One lysine stood out at this site. It belonged to the target, it carried a positive charge, and it sat on a helix where the binder brought up a small polar side chain, a greasy one and, less comfortably, an arginine of its own. Much of this talk came back to that lysine.

The target was a C-GCAxxG-C-C family protein from Absicoccus, and the sequence shown may be just one domain of it. Everything reported here about structure and binding was computed; none of it was measured at the bench.

The target chain: MKEPSEELIEQIAHDFTQEHMMCSQVTFAYAAKKLGYNVDTAKHMASIFGGGMMNGERCGALTGALMGLGLKYGHSGPEDKANEQTLQAKKKALEAAFMDQYHSLLCKDVIGANFGTPEGQKKIQEEQLTKNCPLLTARVCMLLDELL

The binder, a 93-residue minibinder, as it stood at the outset: GGPRFQRLLRRREREDRAAARRMLRQLVRAAKRDPKNLRKNMDIAVSIYMDFLRLPQSVQGQDIPAAEVLRRFRASPGGRRYVRFLRRAARVQ

The predicted pose of the binder on its target:
């Protein structure tokens, strides 16, 4: 993956530490802004997907980005399917690039603990296991620059 | 406060972010000196940057001078990582 700029990394680190955003909110808001959708609405919609839906499941940066792909290439009914193959191809490209870097799509595997258990939450806080998530999130935002 | 107070507050916030941004730039430049290990070194650089950001910037509503925050950082485990990281990068040929 191409490495993100200092400016992007700084902004995302600020969003996490000062604005208390989750990775899913950052990537979906990033896509929404790029596509001209309401950023606050995107942040609301993405609120539940961080920490792998707080269960160590699919990485929140990925789920926010997948919703972003849906904004441009999604469909709302049977007559609105012109982009279905493109959507699936872009999903595969996004996930493949993430797998190449992080070797799993799951939050718990990437950070080494599960947000879904009290023991996991304690370990995450004590060992600061999310400290590389701003860079991870920035890398996903850069993939969105290529895919949107 | 009024408009003058709001401008002072915004200026202080910009100065704090500017100090943090300078550290991030330095760390990223160091990571780039060794292209073979760029991905790994970027992870290390941002990890160190996050250690800096987690330090208190104010106590009881009073800002800690940027020089003092940096001094405290350099005395911390994150600060020792920071110095070692920069030294190793400086030796890359």
């Amino acid at each position: 993956m191409k490495e993100p700029s200092e400016e992007l990394i700084e902004q995302i680190a600020h969003d996490f530490t000062q604005e208390h955003m989750m990775c899913s909110q950052v990537t979906f808001a990033y896509a929404a802004k790029k596509l001209g959708y309401n950023v606050d609405t995107a942040k609301h919609m993405a609120s539940i997907f961080g920490g792998g839906m707080m269960n160590g499941e699919r990485c929140g940066a990925l789920t926010g980005a997948l919703m972003g792909l849906g904004l441009k290439y999604g469909h709302s009914g049977p007559e609105d399917k012109a982009n279905e193959q493109t959507l699936q191809a872009k999903k595969k490209a996004l996930e493949a690039a993430f797998m190449d870097q992080y070797h799993s799509l799951l939050c718990k595997d990437v950070i080494g603990a599960n947000f879904g258990t009290p023991e996991g939450q304690k370990k995450i806080q004590e060992e600061q296991l999310t400290k590389n998530c701003p860079l991870l999130t920035a890398r996903v935002c850069m993939l969105l620059d290529e895919l949107l | 406060g009024g408009p003058r107070f709001q401008r002072l507050l915004r200026r202080r916030e910009r100065e704090d972010r500017a100090a943090a941004r300078r550290m991030l730039r330095q760390l990223v430049r160091a990571a780039k000196r060794d292209p073979k290990n760029l991905r790994k070194n970027m992870d290390i650089a941002v990890s160190i940057y996050m250690d800096f950001l987690r330090l208190p910037q104010s106590v009881q509503g009073q800002d800690i001078p940027a020089a003092e925050v940096l001094r405290r950082f350099r005395a911390s485990p994150g600060g020792r990582r920071y110095v070692r990281f920069l030294r190793r990068a400086a030796r890359v040929q």

The lysine was K131 of the target. In the starting model, two binder helices did nearly all the work. On helix 1, the binder's R17 and R21 formed salt bridges with the target's E10, while L24 lay against the target's E6, I9 and E10. On helix 2, the binder's D43 paired with the target's R139, V46 covered I9 and L135, and S47 and M50 both rested on K131. From there, substitutions were made one step at a time, each on the best design so far, which I call the baseline.

The first step was R54->F, near the end of binder helix 2. It scored far above the baseline and was carried forward. R54 had lain against the target's Q128, and F54 kept that contact. What was new was nearby: the binder's D51 now formed a salt bridge with K131. Perhaps removing a positive charge from this neighborhood made that pairing easier.

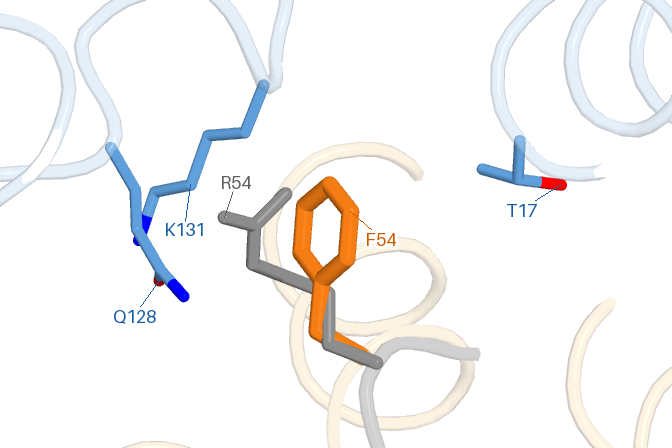
Close-up of R54->F, with the old side chain in gray, the new one in orange and the target's T17, Q128 and K131 in blue. Throughout, dashed lines are the polar contacts of just the one model drawn; the text counts only contacts that most of the models share.

Next came S76->T, in a loop of the binder. The score was level with the baseline, so S76 stayed. Neither serine nor threonine held any lasting contact with the target. The model did show the binder's S47 gaining an H-bond to K131, but that brought no predicted benefit. With the changed residue away from the interface, a flat result was unsurprising.

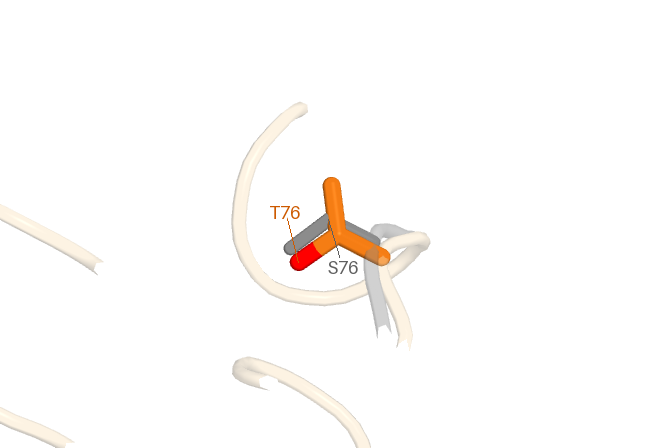
Close-up of S76->T, where no target residue is close enough to be drawn.

The following step, D51->L, returned to helix 2 and to the residue that had just paired with K131. It fell far below the baseline and was dropped. The aspartate's salt bridge could not survive the change, since leucine has no charge, and the model no longer settled on a reliable placement for the binder. The likely reason was the loss of a negative charge facing the target's lysine.

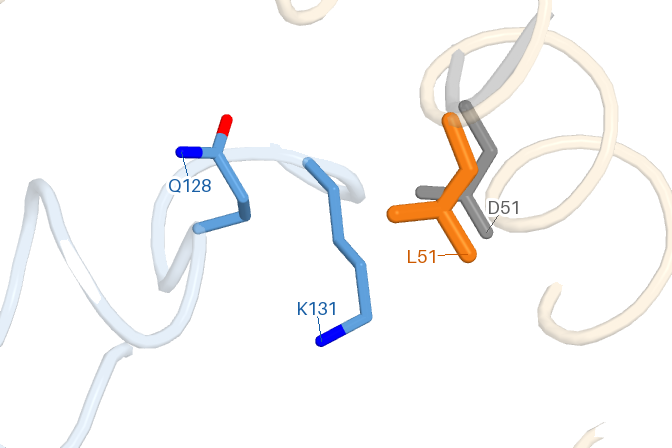
Close-up of D51->L, with the target's Q128 and K131 drawn.

Then two substitutions were made together, D43->E + F54->H, both on helix 2. The pair scored far below the baseline, and neither was kept. Before, D43 had formed a salt bridge with the target's R139 and its backbone had made an H-bond to the target's N132, while F54 had covered Q128. Afterwards the binder sat differently on the target, and neither new side chain held a lasting contact. Glutamate keeps the negative charge, so charge alone did not rescue the pair, but this step could not say which substitution did the damage.

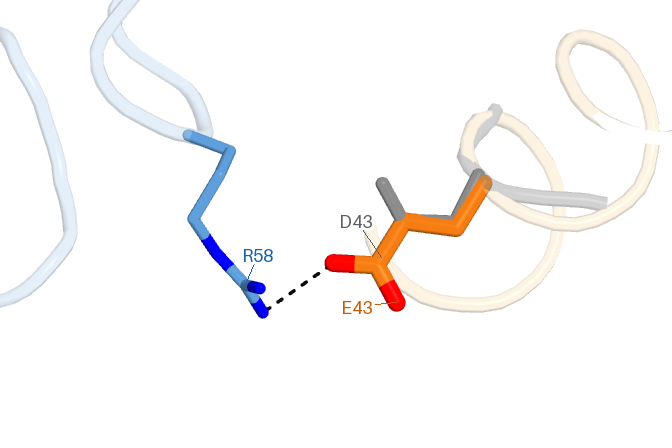
Close-up of D43->E, with the old binder laid onto the new pose and the target's R58 drawn.

L38->E changed a residue on helix 2 that touched the target's E3. This one scored above the baseline, and E38 was carried forward. The contact partner was the same before and after: E3. That was puzzling, because it put one acidic side chain beside another, which plain charge chemistry would not recommend. The contacts did not explain the gain.

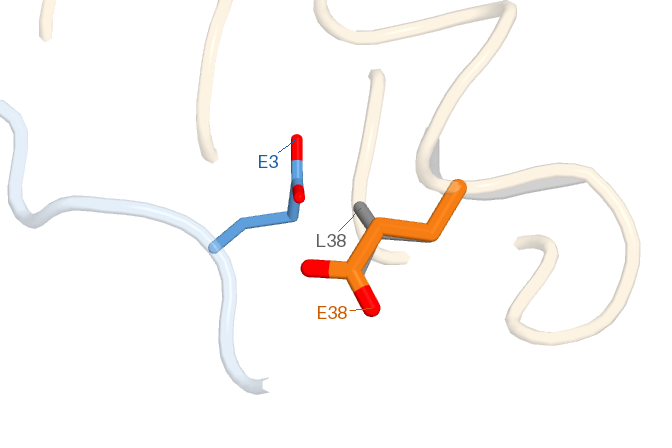
Close-up of L38->E, with the target's E3 drawn.

At V46->M, the substitution fell in the greasy middle of helix 2, and the score came out below the baseline. V46 was retained. The valine had nestled against the target's I9 and L135; the methionine reached those two and also N132 and P134. More contacts did not mean a better prediction. Elsewhere, the binder's R39 lost a salt bridge with E3, and F54 lost its contact with K131. One reading is that the longer side chain was too large for the space.

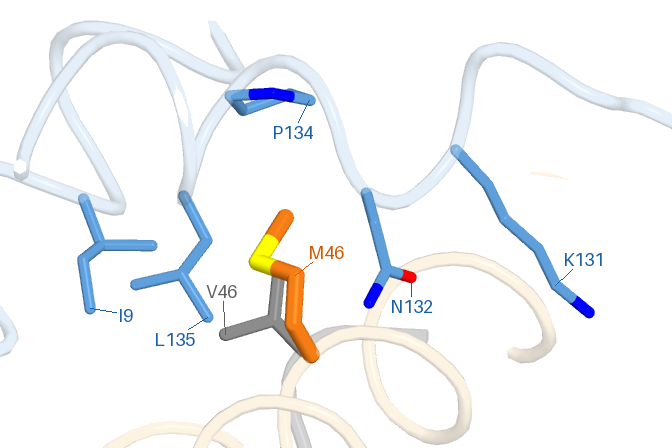
Close-up of V46->M, with the target's I9, K131, N132, P134 and L135 drawn.

R25->W moved the talk to helix 1. It scored below the baseline, and the arginine stayed. R25 had made only a glancing contact with the target's E6, whereas W25 lay firmly against it, and the binder's R39 also came to rest on Q101. So the tryptophan gained surface but gave up a positive charge near an acidic residue, and that trade may have been the cost.

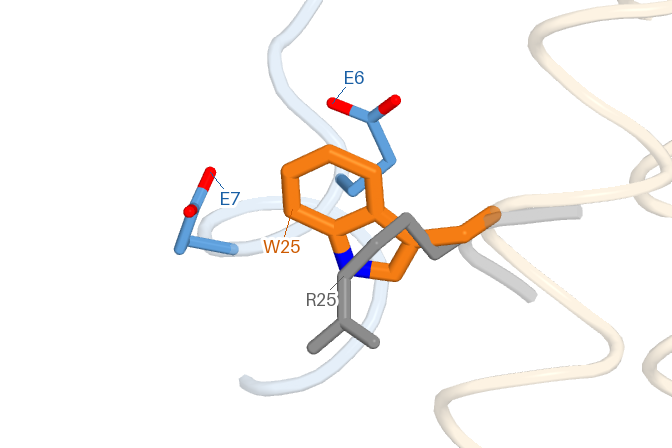
Close-up of R25->W, with the target's E6 and E7 drawn.

M50->L exchanged one greasy side chain for another on helix 2, and landed far below the baseline. M50 was kept. Leucine still touched K131 and P134, just as methionine had. The differences were further off: R17 lost its contacts with the target's E10 and H14, and F54 left Q128 for T17. Leucine is branched and methionine is not, so shape may have mattered here, though the local contacts did not account for so large a drop.

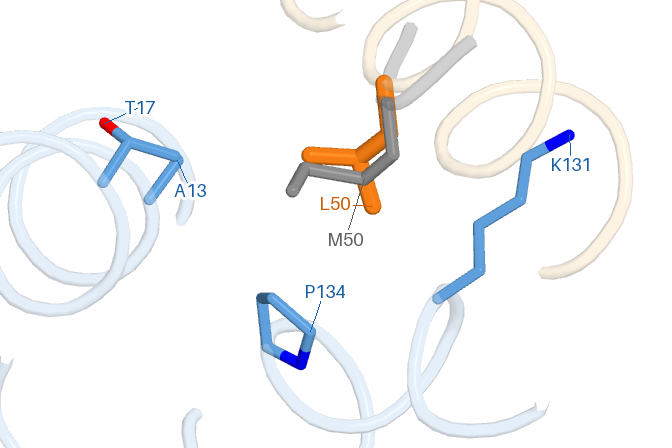
Close-up of M50->L, with the target's A13, T17, K131 and P134 drawn.

D51->E revisited the partner of K131, this time with the negative charge preserved. Again the score was far below the baseline, and D51 remained. The model could not place this variant with any confidence, so its contacts could not be read. Since glutamate differs from aspartate mainly in being longer, the inference is that this position needed a short acid, not merely an acid.

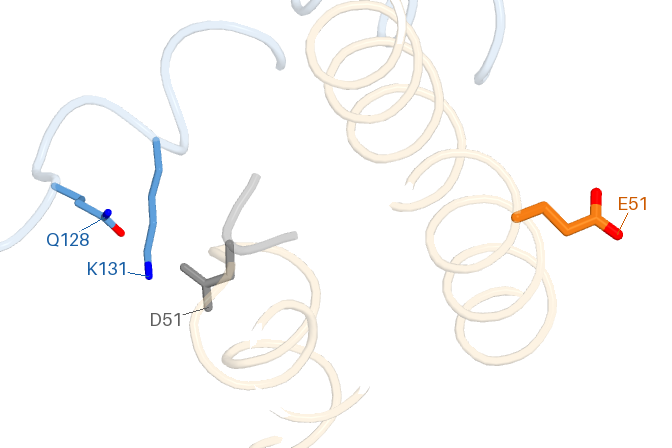
Close-up of D51->E, laid onto the earlier design's pose, with the target's Q128 and K131 drawn.

With D43->V, the other aspartate of helix 2 was changed on its own. The result was far below the baseline, and the aspartate was kept. D43 had been holding the target's R139 through a salt bridge. Valine cannot do that, and the predicted placement became unreliable. An uncharged side chain opposite an arginine was the probable weakness.

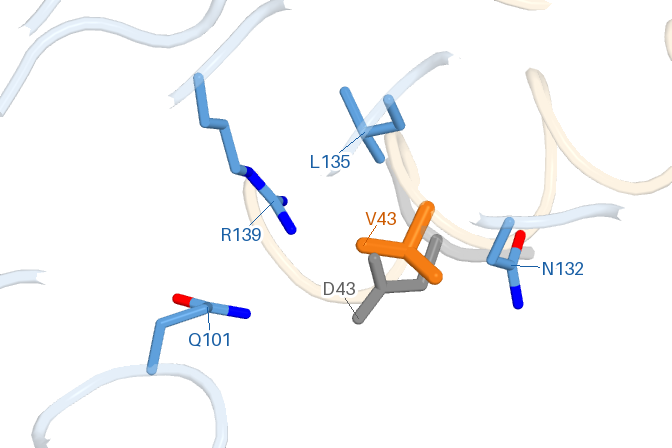
Close-up of D43->V, laid onto the earlier design's pose, with the target's Q101, N132, L135 and R139 drawn.

R25->E went back to helix 1, reversing the charge there. It scored below the baseline, so R25 stayed once more. The new glutamate lay against the target's E6, bringing two negative charges close together. Repulsion was a reasonable explanation, and it agreed with the tryptophan result: both variants gave up the positive charge.

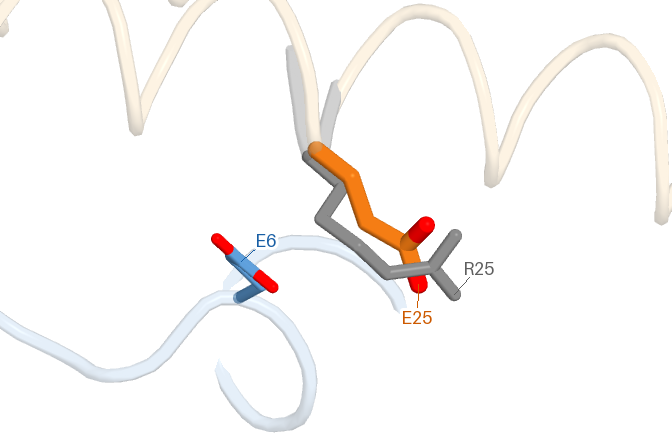
Close-up of R25->E, with the target's E6 drawn.

Another pair followed, D16->N + P56->A, one substitution on each of the two main helices. Together they scored above the baseline, and both were carried forward. None of the four side chains, old or new, held the target. The changes appeared elsewhere: the binder's R25 settled against E6, Y49 reached the target's A13, and the side chain of Q57 made an H-bond to the backbone of T17. Alanine generally suits a helix better than proline does, which might have helped, but the two substitutions were never separated.

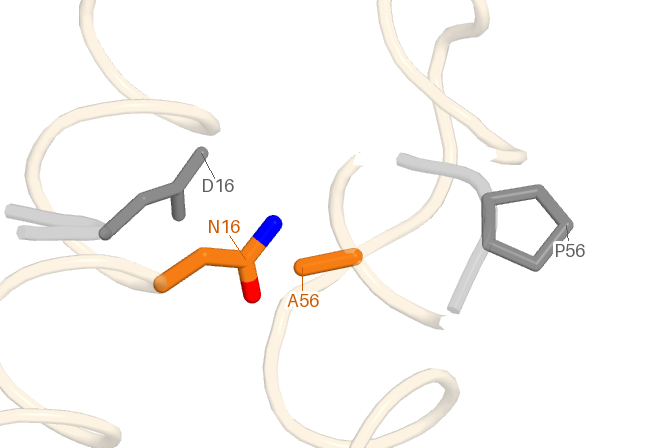
Close-up of D16->N + P56->A, where no target residue is close enough to be drawn.

L24->R + M50->E put charges at two greasy positions, one on each helix. The pair dropped far below the baseline and was discarded. L24 had covered E6, I9 and E10, and M50 had rested on K131 and P134. Each new charge was opposite in sign to charged target residues nearby, yet the model found no dependable placement. Losing greasy contact was the likelier problem, though the blame could not be divided between the two.

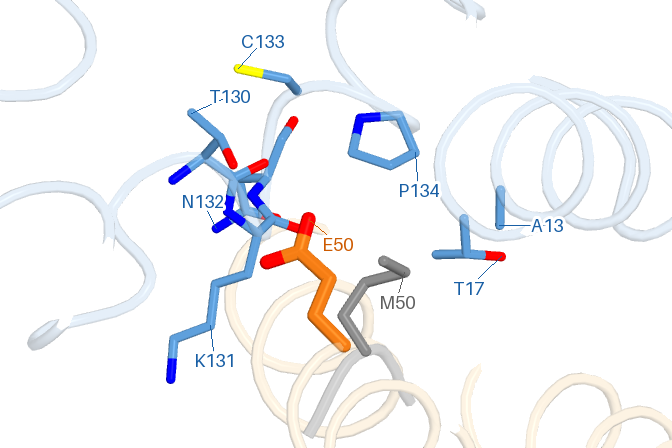
Close-up of M50->E, laid onto the earlier design's pose, with the target's A13, T17, T130, K131, N132, C133 and P134 drawn.

R17->V removed an arginine near the start of helix 1. The score was about level with the baseline, and R17 was kept. On paper the loss looked serious: the arginine had a salt bridge with E10 and an H-bond to H14, and the valine held nothing. The prediction hardly registered it, so this salt bridge seemed to contribute little.

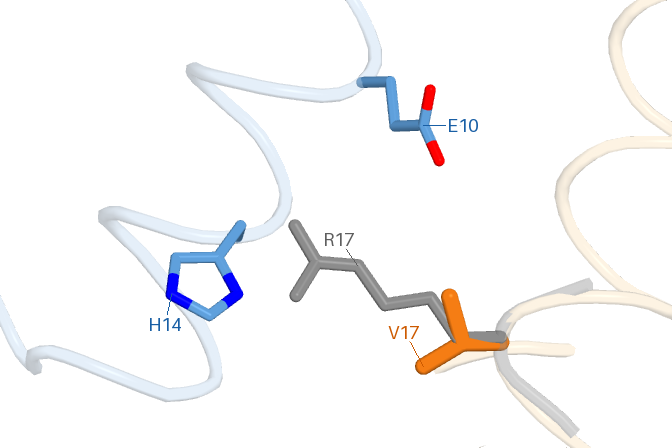
Close-up of R17->V, with the target's E10 and H14 drawn.

L24->M was a greasy-for-greasy substitution on helix 1, and it matched the baseline without passing it, so leucine remained. Methionine covered the same E6, I9 and E10. The binder's M50 gained A13, while R17 and R21 both lost their salt bridges with E10. A side chain of similar size and character probably served equally well here.

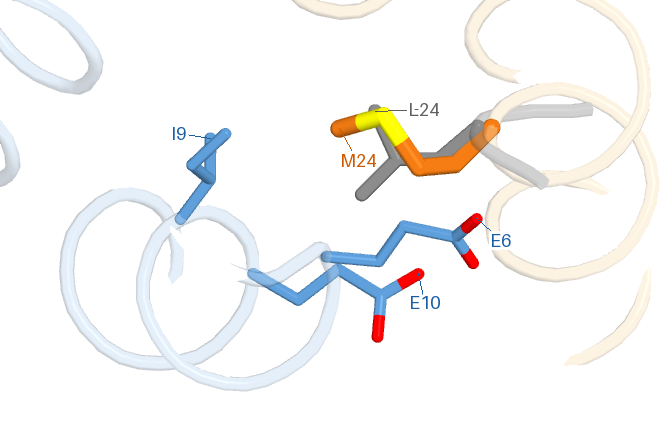
Close-up of L24->M, with the target's E6, I9 and E10 drawn.

R25->K + S47->D touched both helices. Their combined score was no different from the baseline, and neither was adopted. K25 kept the positive charge but only grazed E6. D47 still lay against K131 and added a salt bridge with it. A gain at one position could have hidden a loss at the other, or neither may have mattered much.

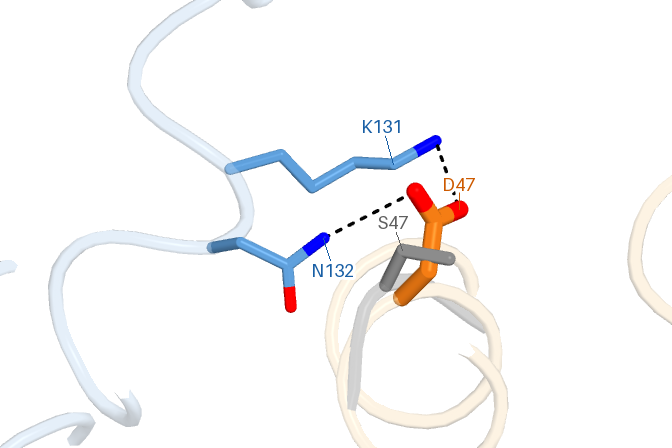
Close-up of S47->D, with the target's K131 and N132 drawn.

V46->A trimmed the valine that methionine had earlier failed to replace. It scored about the same as the baseline, and V46 stayed. Alanine kept L135 but let go of I9, which the binder's Y49 then touched. Taken with the methionine result, this suggested that the position tolerated a smaller side chain better than a larger one.

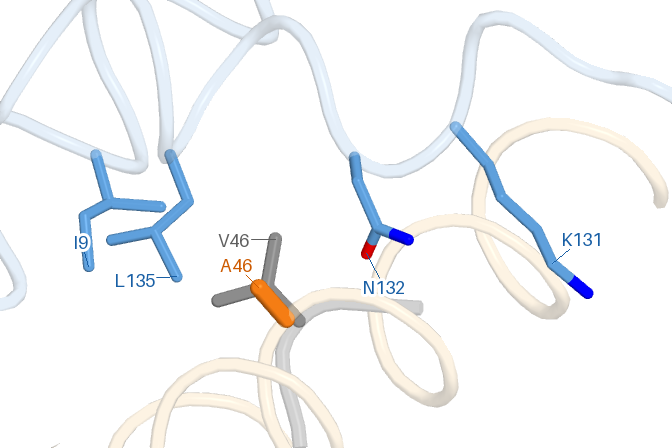
Close-up of V46->A, with the target's I9, K131, N132 and L135 drawn.

That closed the series. The best design was the one reached with D16->N + P56->A, which also carried R54->F and L38->E. It was predicted to be far better than the starting design, with a confidently modelled interface. Its sequence: GGPRFQRLLRRRERENRAAARRMLRQLVRAAKRDPKNERKNMDIAVSIYMDFLFLAQSVQGQDIPAAEVLRRFRASPGGRRYVRFLRRAARVQ

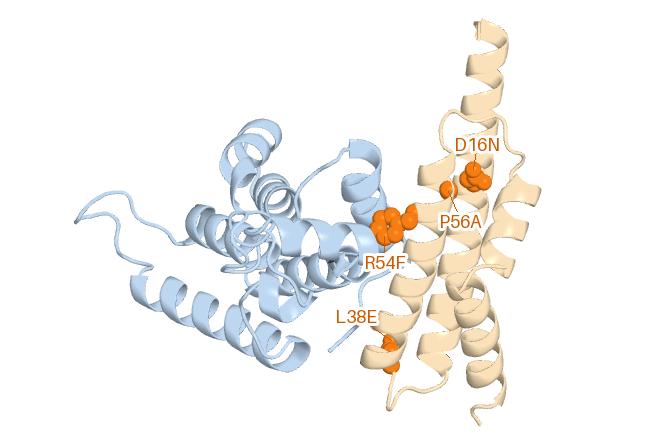
The whole final complex, with the target in pale blue, the binder in pale orange and the side chains that differ from the start as orange spheres.

What, then, did this target want from a binder? The predictions favored short acids on helix 2 facing the target's basic residues: D51 for K131 and D43 for R139. At 51, both leucine and the longer glutamate failed badly. At 43, valine failed badly, and glutamate failed in a pair that left its own share unclear.

Between those acids, the predictions favored greasy side chains of the right shape. M50 on K131 and P134 was far better than leucine. V46 against I9 and L135 could shrink to alanine but not grow to methionine. On helix 1, L24 could become methionine; a charge there was seen only alongside one at 50, in a pair that failed. At 54, phenylalanine was strongly preferred to arginine, while histidine was never tested alone.

Near the acidic E6, position 25 favored a positive charge: tryptophan and glutamate both scored lower, and lysine was level in a paired step. The salt bridge from R17 to E10 looked dispensable. E38 helped for reasons the contacts did not show, and the benefit of N16 and A56 belonged to the pair.

The things to avoid, as far as these predictions went, were a lost or lengthened acid opposite K131, a neutral residue opposite R139, an oversized side chain at 46, and the assumption that more contacts meant a better design.